Designing a nanobody against a DUF4242 domain-containing protein

A lone phenylalanine, set in a loop between a glycine and a proline, marks the binding site on the target, a DUF4242 domain-containing protein from Pseudomonadota. All structures and outcomes here are computed predictions about the interface, not measurements.

Target sequence: MPKFIIQRDIPEIGSADDAALSAAAAKSNEVLSAMQAEQKDINWEHSYVAGDQTFCVYSCASEDLIHEHSERSGFPASTISEVKNHIDPSTANS

Starting nanobody: QWQLVESGGGLVQAGGSLRLSCTASGFKYRIIIMGWYRQTAGNEREWVALIMKVGIPMYADSVKGRFTISRDNAKNTVYLQMNSLKPEDTAVYYCTAVEHDPREPYQRRYWGQGTPVTVSS

A model of the two together, with the target as the first chain:
């Protein structure tokens, strides 16, 4: 399954409290559940919340599904990058 | 041709309330985030509150519990209910909006002309 990183430009998101982040996650899950009930192969793994951006990690069949999730949820998909590989400090020993 | 039409400012005594509104019109694409920043002379604009199209509000620590932001998506209008006002809330309040153009990799941000709010002690 292809993996994508979605940058979402959301001013002040790094200063959002737990209630706001919880509501955002709930809205995302609501849209994802609806899409999965429509037989669309899309899964949210996790996100990192920075100052004015989030970086969301999704596994899904195509980039078009990320655009659909963005439109239905109202969360922006500012930049979508397909993950081609993963490296960490142990990669130096390969 | 875009407009952010602001209203609701003025003079109020400490402990009082004001309600600001801002209506977005003339934008080609959807407004995904709206809200307010404020500015005092000689300082940078300070975040006050923002609300996403989905209705999720976010507040700066200095106003949390006293200010409430809400959004009417059908009218592209946001409201800021400001309660328990303090002299340090005195500023020019700028409506802001973020437009998402689905054909562009980035978002555009717009600012209103500003609404003066004065809180006297």
């Amino acid at each position: 399954m292809p993996k994508f990183i979605i940058q979402r430009d959301i001013p002040e998101i790094g200063s959002a409290d737990d209630a706001a982040l919880s509501a955002a996650a709930a809205k995302s899950n609501e849209v994802l559940s609806a899409m999965q009930a429509e037989q669309k192969d899309i899964n949210w793994e996790h996100s990192y919340v920075a100052g004015d951006q989030t970086f969301c990690v999704y596994s899904c069949a195509s980039e078009d599904l990320i655009h659909e999730h963005s439109e239905r949820s109202g969360f922006p998909a500012s930049t979508i990058s397909e993950v081609k590989n993963h490296i960490d400090p142990s990669t130096a020993n390969s | 041709q875009w407009q952010l039409v602001e209203s609701g400012g003025g003079l109020v005594q400490a402990g009082g309330s004001l309600r600001l509104s801002c209506t977005a019109s003339g934008f080609k694409y959807r407004i995904i985030i709206m809200g307010w920043y404020r500015q005092t002379a000689g300082n940078e604009r300070e975040w006050v509150a923002l609300i996403m199209k989905v209705g999720i509000p976010m507040y700066a620590d200095s106003v949390k519990g006293r200010f409430t932001i809400s959004r009417d998506n059908a009218k592209n209008t946001v409201y800021l209910q400001m309660n328990s006002l303090k002299p340090e809330d005195t500023a020019v309040y700028y409506c802001t909006a973020v437009e998402h153009d689905p054909r562009e990799p980035y978002q555009r941000r717009y600012w209103g002309q500003g609404t003066p709010v004065t809180v006297s002690s």

Numbering runs sequentially along each chain, not by an antibody scheme. Every substitution is in the nanobody, whose binding loops are CDR1, CDR2 and CDR3. Each mutant is made from, and compared with, the best design so far.

1. Problem: I33 in CDR1 rests on target I10, and V54 in CDR2 on target K27 and F75. What do I33->R and V54->T do? Solution: Computed binding goes down sharply, and the starting design stays. No reliable pose emerges, but adding charge and polarity at largely nonpolar contacts is a plausible cause.

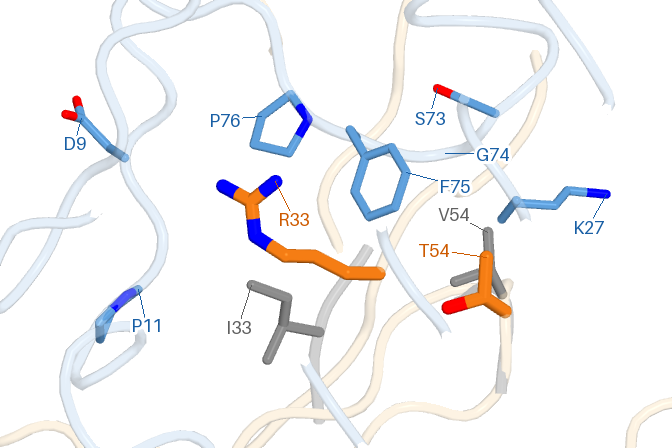
I33->R and V54->T near target P11, K27 and F75, with old side chains gray, new ones orange and target residues blue. Dashes in these pictures mark polar contacts in a single prediction; the text goes by what most predictions agree on, which may be fewer bonds.

2. Problem: In CDR2, L50 lies against target P11 and E12, and M58 against target I13 and A16. How do L50->H and M58->N fare? Solution: The mutant ranks far worse and is dropped. It cannot be placed with confidence; perhaps these polar side chains cover the target loop poorly.

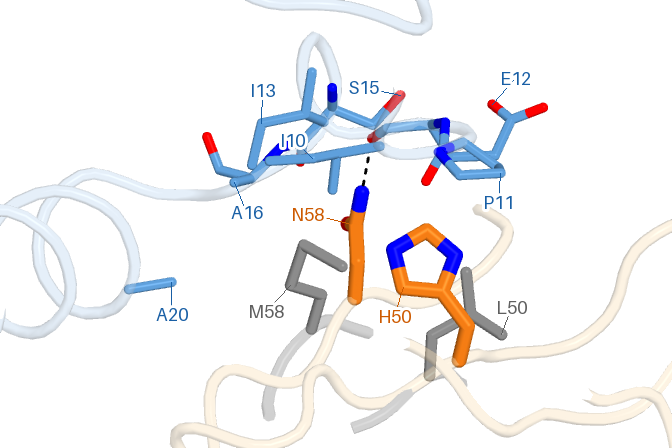
L50->H and M58->N beside target P11, E12, I13 and A16.

3. Problem: In CDR3, V98 grazes target P11 and H100 grazes target A77. What follows from V98->I and H100->Y? Solution: The pair is predicted to boost binding and is carried forward. I98 settles against P11, while Y100 meets target P76 and A77 and hydrogen-bonds to target S70 and the A77 backbone. Target E71 gains a backbone hydrogen bond from R30, packing from P102 and a salt bridge from R103. The larger side chains may together seat CDR3 more snugly.

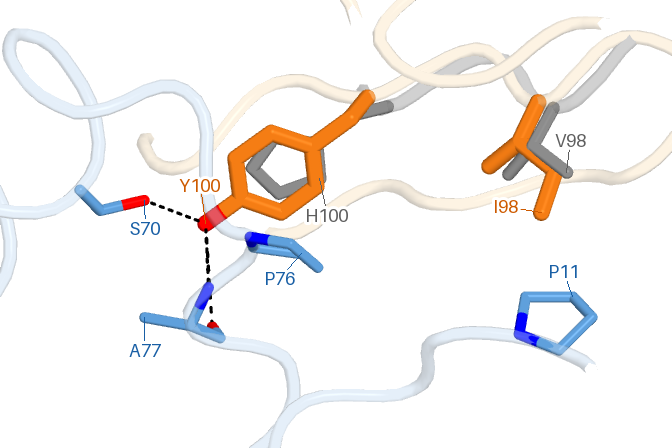
V98->I and H100->Y with target P11, S70, P76 and A77.

4. Problem: I31 in CDR1 has no stable target contact, while I98 sits on target P11. What about I31->V with I98->R? Solution: The mutant underperforms badly in silico and is discarded. V31 makes no steady contact and R98 still meets P11, but Y37 stops packing against target E12, Y100 loses target S70, and P102 loses target E71. Accommodating a long, charged arginine probably disturbs the wider interface.

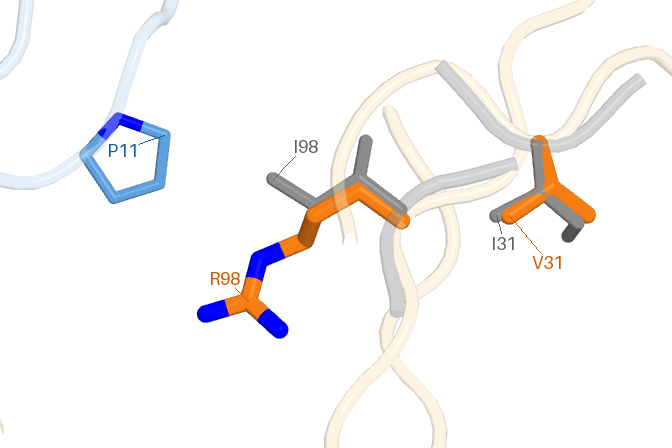
I31->V and I98->R with target P11.

5. Problem: R30 in CDR1 hydrogen-bonds to the backbone of target E71, and I56 in CDR2 nestles among target A20, A23, A24 and F75. What do R30->L and I56->Y bring? Solution: A weaker binder is expected, so neither stays. L30 loses the bond, and Y56 retains only A23. Tyrosine may be too bulky against this alanine-rich helix, though either substitution could contribute.

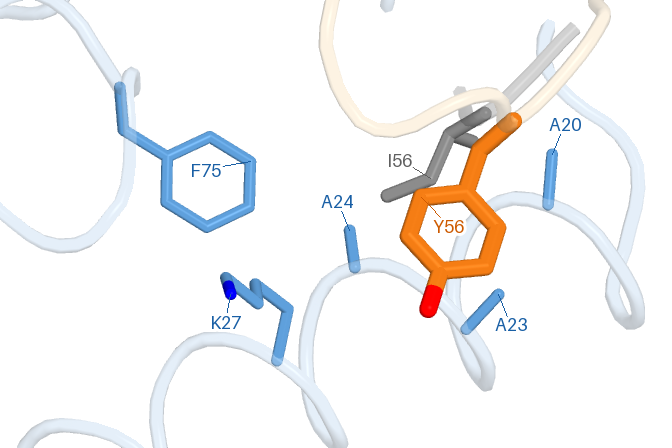
I56->Y among target A20, A23, A24 and F75.

6. Problem: Y100 engages target S70, P76 and A77, and R103, also in CDR3, pairs with target E71. How does a mutant with Y100->S and R103->K rank? Solution: About the same, leaving the best design so far in place. S100 has no lasting contact and K103 only brushes E71, so the contacts do not explain the tie.

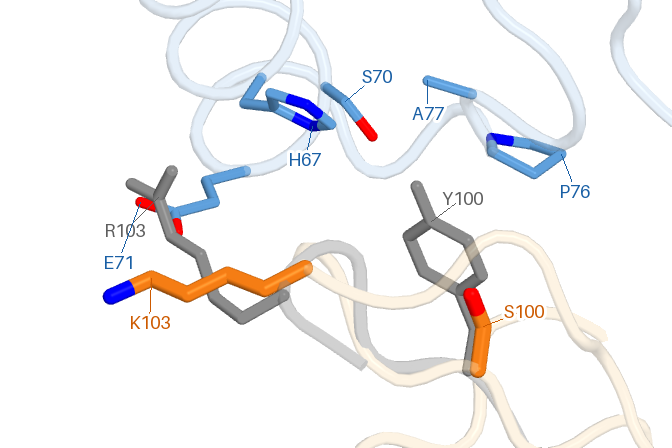
Y100->S and R103->K near target S70, E71, P76 and A77.

7. Problem: P57 in CDR2 skims target A20, and P102 in CDR3 leans on target E71. What comes of P57->L and P102->Q? Solution: Computed binding holds level, and neither is kept. L57 still skims A20. Q102 hydrogen-bonds to target S70, E71 and the H67 backbone, and CDR2 gains packing, but Y100 loses its S70 bond. The new polar bonds may merely repay the cost of shedding water.

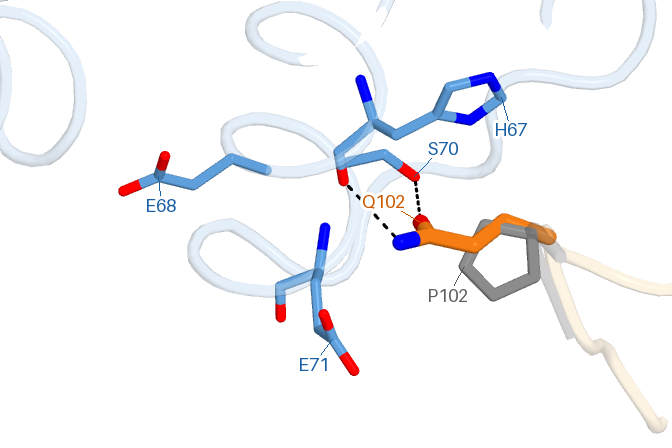
P102->Q beside target H67, S70 and E71.

8. Problem: Q107 in CDR3 hydrogen-bonds to target S78 and the D9 backbone, while Y100 meets target S70, P76 and A77. What happens with Y100->N and Q107->G? Solution: The pair is predicted to diminish binding greatly and is rejected. Neither new residue holds a contact, and P102 and R103 let go of target E71. Since mutant 6 tolerates losing the tyrosine, suspicion falls on losing Q107, although N100 may also hurt.

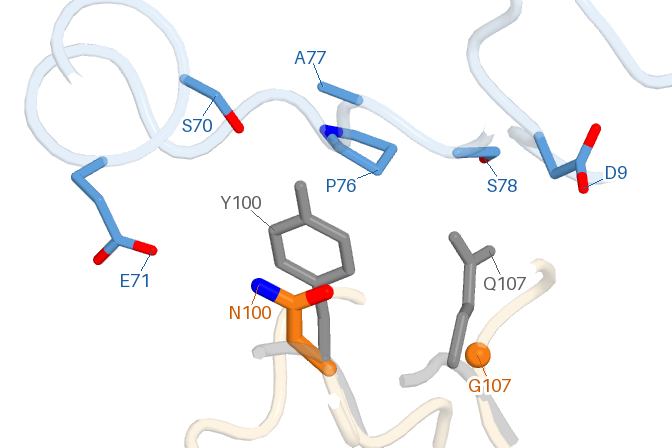
Y100->N and Q107->G with target D9, S70, A77 and S78.

9. Problem: R30 bonds to the backbone of target E71, and R109 in CDR3 lies on target P11. What is the effect of R30->K and R109->Y? Solution: Computed binding goes down steeply, so both are dropped. K30 keeps the bond and adds a salt bridge to E71, but Y109 hardly reaches P11. Despite some new CDR1 and CDR2 packing, framework Y37 loses target E12, and framework K64 loses its salt bridge to target D17. Those losses may outweigh the gains.

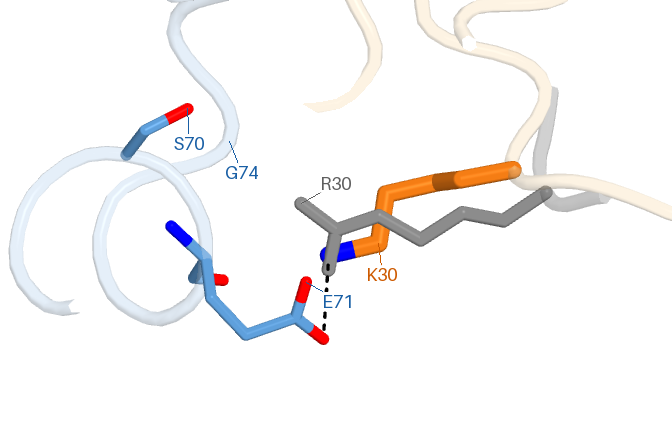
R30->K near target S70, E71 and G74.

10. Problem: I56 fits against target A20, A23, A24 and F75, and R103 forms a salt bridge with target E71. What if I56->Y is paired with R103->K? Solution: The mutant ranks far worse and is set aside. It yields no trustworthy pose. Both mutants carrying Y56 lose ground, whereas K103 also appears in a tie, so tyrosine is the likelier cause.

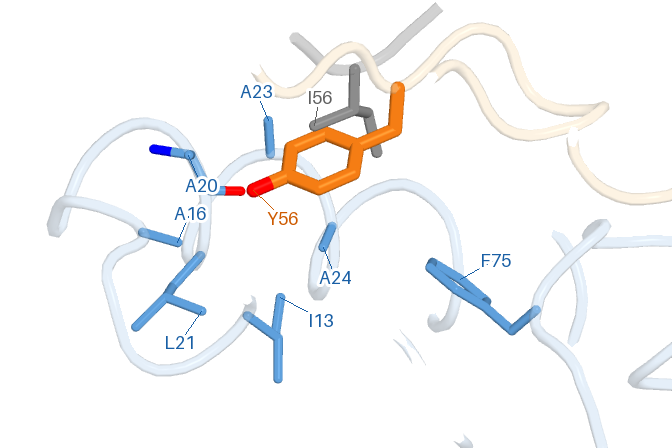
I56->Y with target I13, A20, A24 and F75.

11. Problem: With R30 on the backbone of target E71 and R109 on target P11, how do R30->W and R109->G fare? Solution: The mutant ties in silico and is not adopted. W30 lies against E71, and G109 has no steady partner. Arginine's contact at 109 thus seems dispensable, hinting that mutant 9 suffers from what it introduces.

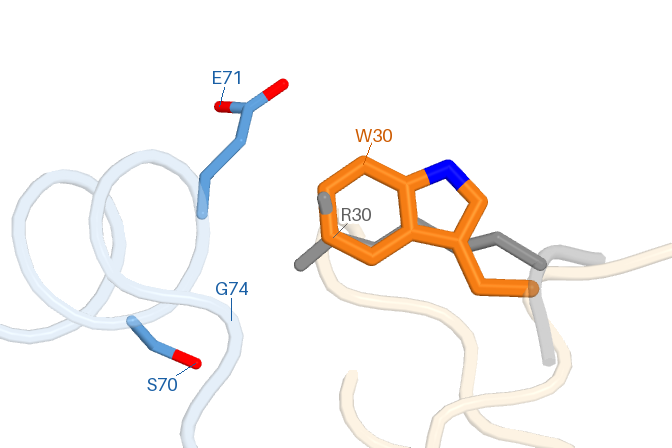
R30->W near target S70, E71 and G74.

12. Problem: M58 touches target I13 and A16, and P102 touches target E71. What do M58->F and P102->V do? Solution: A stronger binder is expected, and this becomes the best design so far. F58 covers target E12 and A16, V102 spans target H67 and E71, and M52 in CDR2 picks up target I10. Better nonpolar packing at either position could account for it.

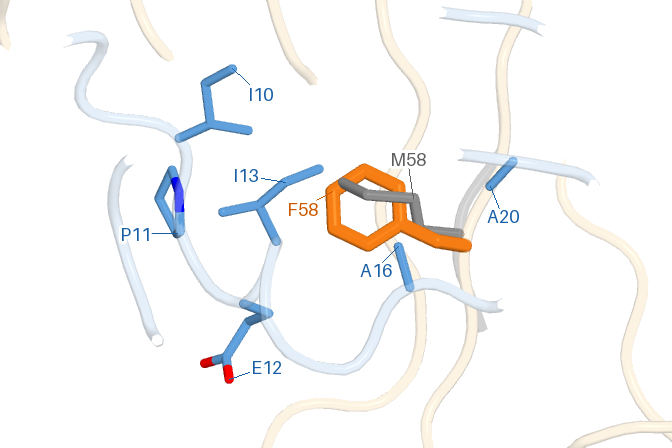
M58->F beside target E12, I13 and A16.

13. Problem: F58 covers target E12 and A16, while Y100 contacts target S70, P76 and A77. What do the reversions F58->M and Y100->H give? Solution: The mutant underperforms in silico, so F58 and Y100 remain. M58 returns to target I13 and A16, and H100 keeps only P76. V102 loses target H67, and R103 its salt bridge. At least one of the larger rings apparently helps, but their effects are not separated.

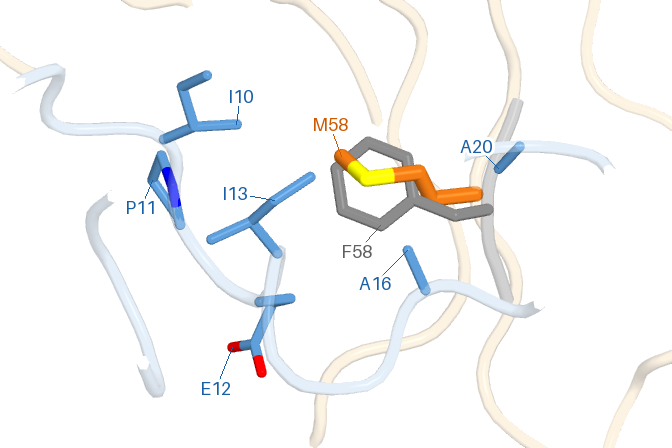
F58->M beside target E12, I13 and A16.

14. Problem: I32 in CDR1 rests on target P76, and V102 on target H67 and E71. What results from I32->F and V102->S? Solution: Predicted binding is essentially unchanged, and neither is retained. F32 still meets P76, S102 hydrogen-bonds to H67, and I33 loses target I10. The new bond may offset the lost packing.

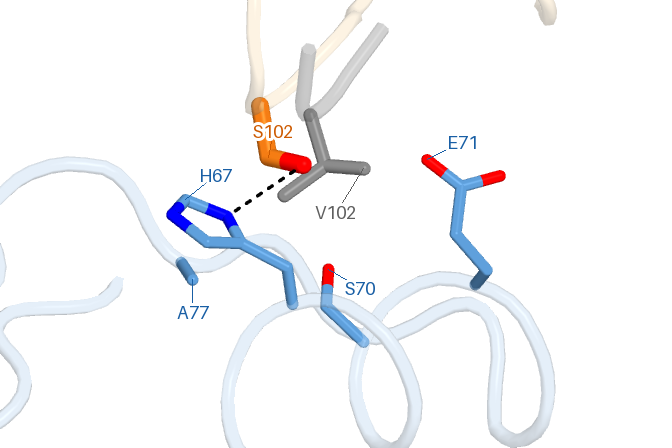
V102->S with target H67, S70 and E71.

15. Problem: In CDR2, K53 has no stable target contact and V54 touches target K27. How do K53->L and V54->A perform? Solution: The mutant outperforms the best design so far in silico and replaces it. L53 brushes target G74, A54 keeps K27, and V102 reaches target S70 as Y100 loses its bond there. These shifts explain little; removing a positive charge in the vicinity of K27 may help.

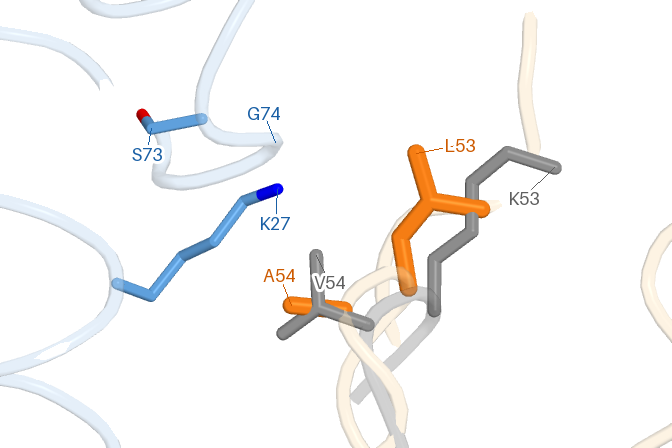
K53->L and V54->A near target K27, S73 and G74.

16. Problem: I32 sits on target P76, and L50 on target P11 and E12. What follows from I32->Q and L50->M? Solution: Computed binding goes down, and both are discarded. Q32 keeps P76, M50 loses E12, and R103 loses target H67, although R30, L53 and F58 gain contacts. A polar amide against proline, or the loss of leucine's branched shape, may be responsible.

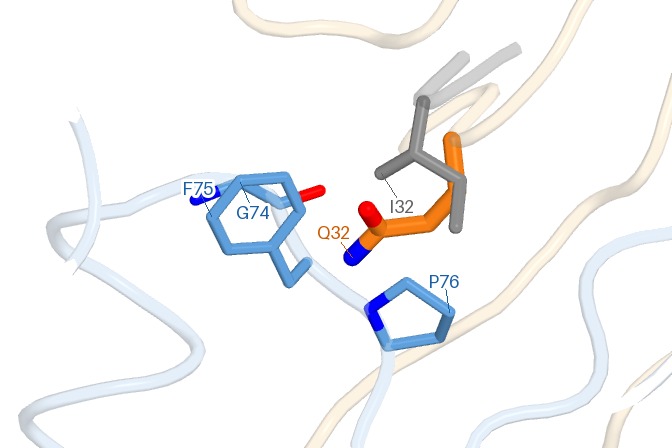
I32->Q beside target G74, F75 and P76.

The best design overall is mutant 15, which ranks far better than the start. It carries K53->L, V54->A, M58->F, V98->I, H100->Y and P102->V.

Final sequence: QWQLVESGGGLVQAGGSLRLSCTASGFKYRIIIMGWYRQTAGNEREWVALIMLAGIPFYADSVKGRFTISRDNAKNTVYLQMNSLKPEDTAVYYCTAIEYDVREPYQRRYWGQGTPVTVSS

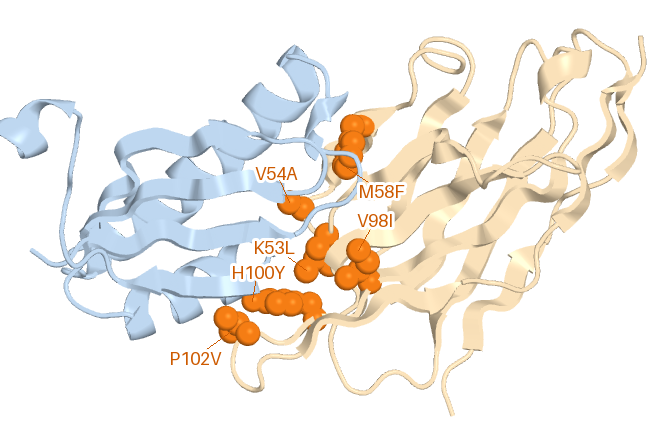
The final complex, with the target pale blue, the nanobody pale orange and side chains that differ from the start as orange spheres.

For this target, the predictions favor a largely nonpolar face. Nanobody I33, L50, M52, F58 and I98 cover the target stretch from I10 to A16, I56 fits the helix alanines and target F75, and a hydrophobic residue at 32 meets target P76. Framework Y37 and W47 hold target E12, while K64 pairs with target D17. In CDR3, Q107 hydrogen-bonds to target D9 and S78, Y100 lies on target P76 and A77, and V102 and R103 engage the helix bearing target H67 and E71.

The favored substitutions come as pairs: isoleucine at 98 with tyrosine at 100, phenylalanine at 58 with valine at 102, and leucine at 53 with alanine at 54. Position 102 also appears to tolerate polar side chains. Though each is tested only alongside another substitution, the predictions discourage arginine at 33 or 98, polar residues at 32, 50, 54 or 58, tyrosine at 56 or 109, and glycine at 107.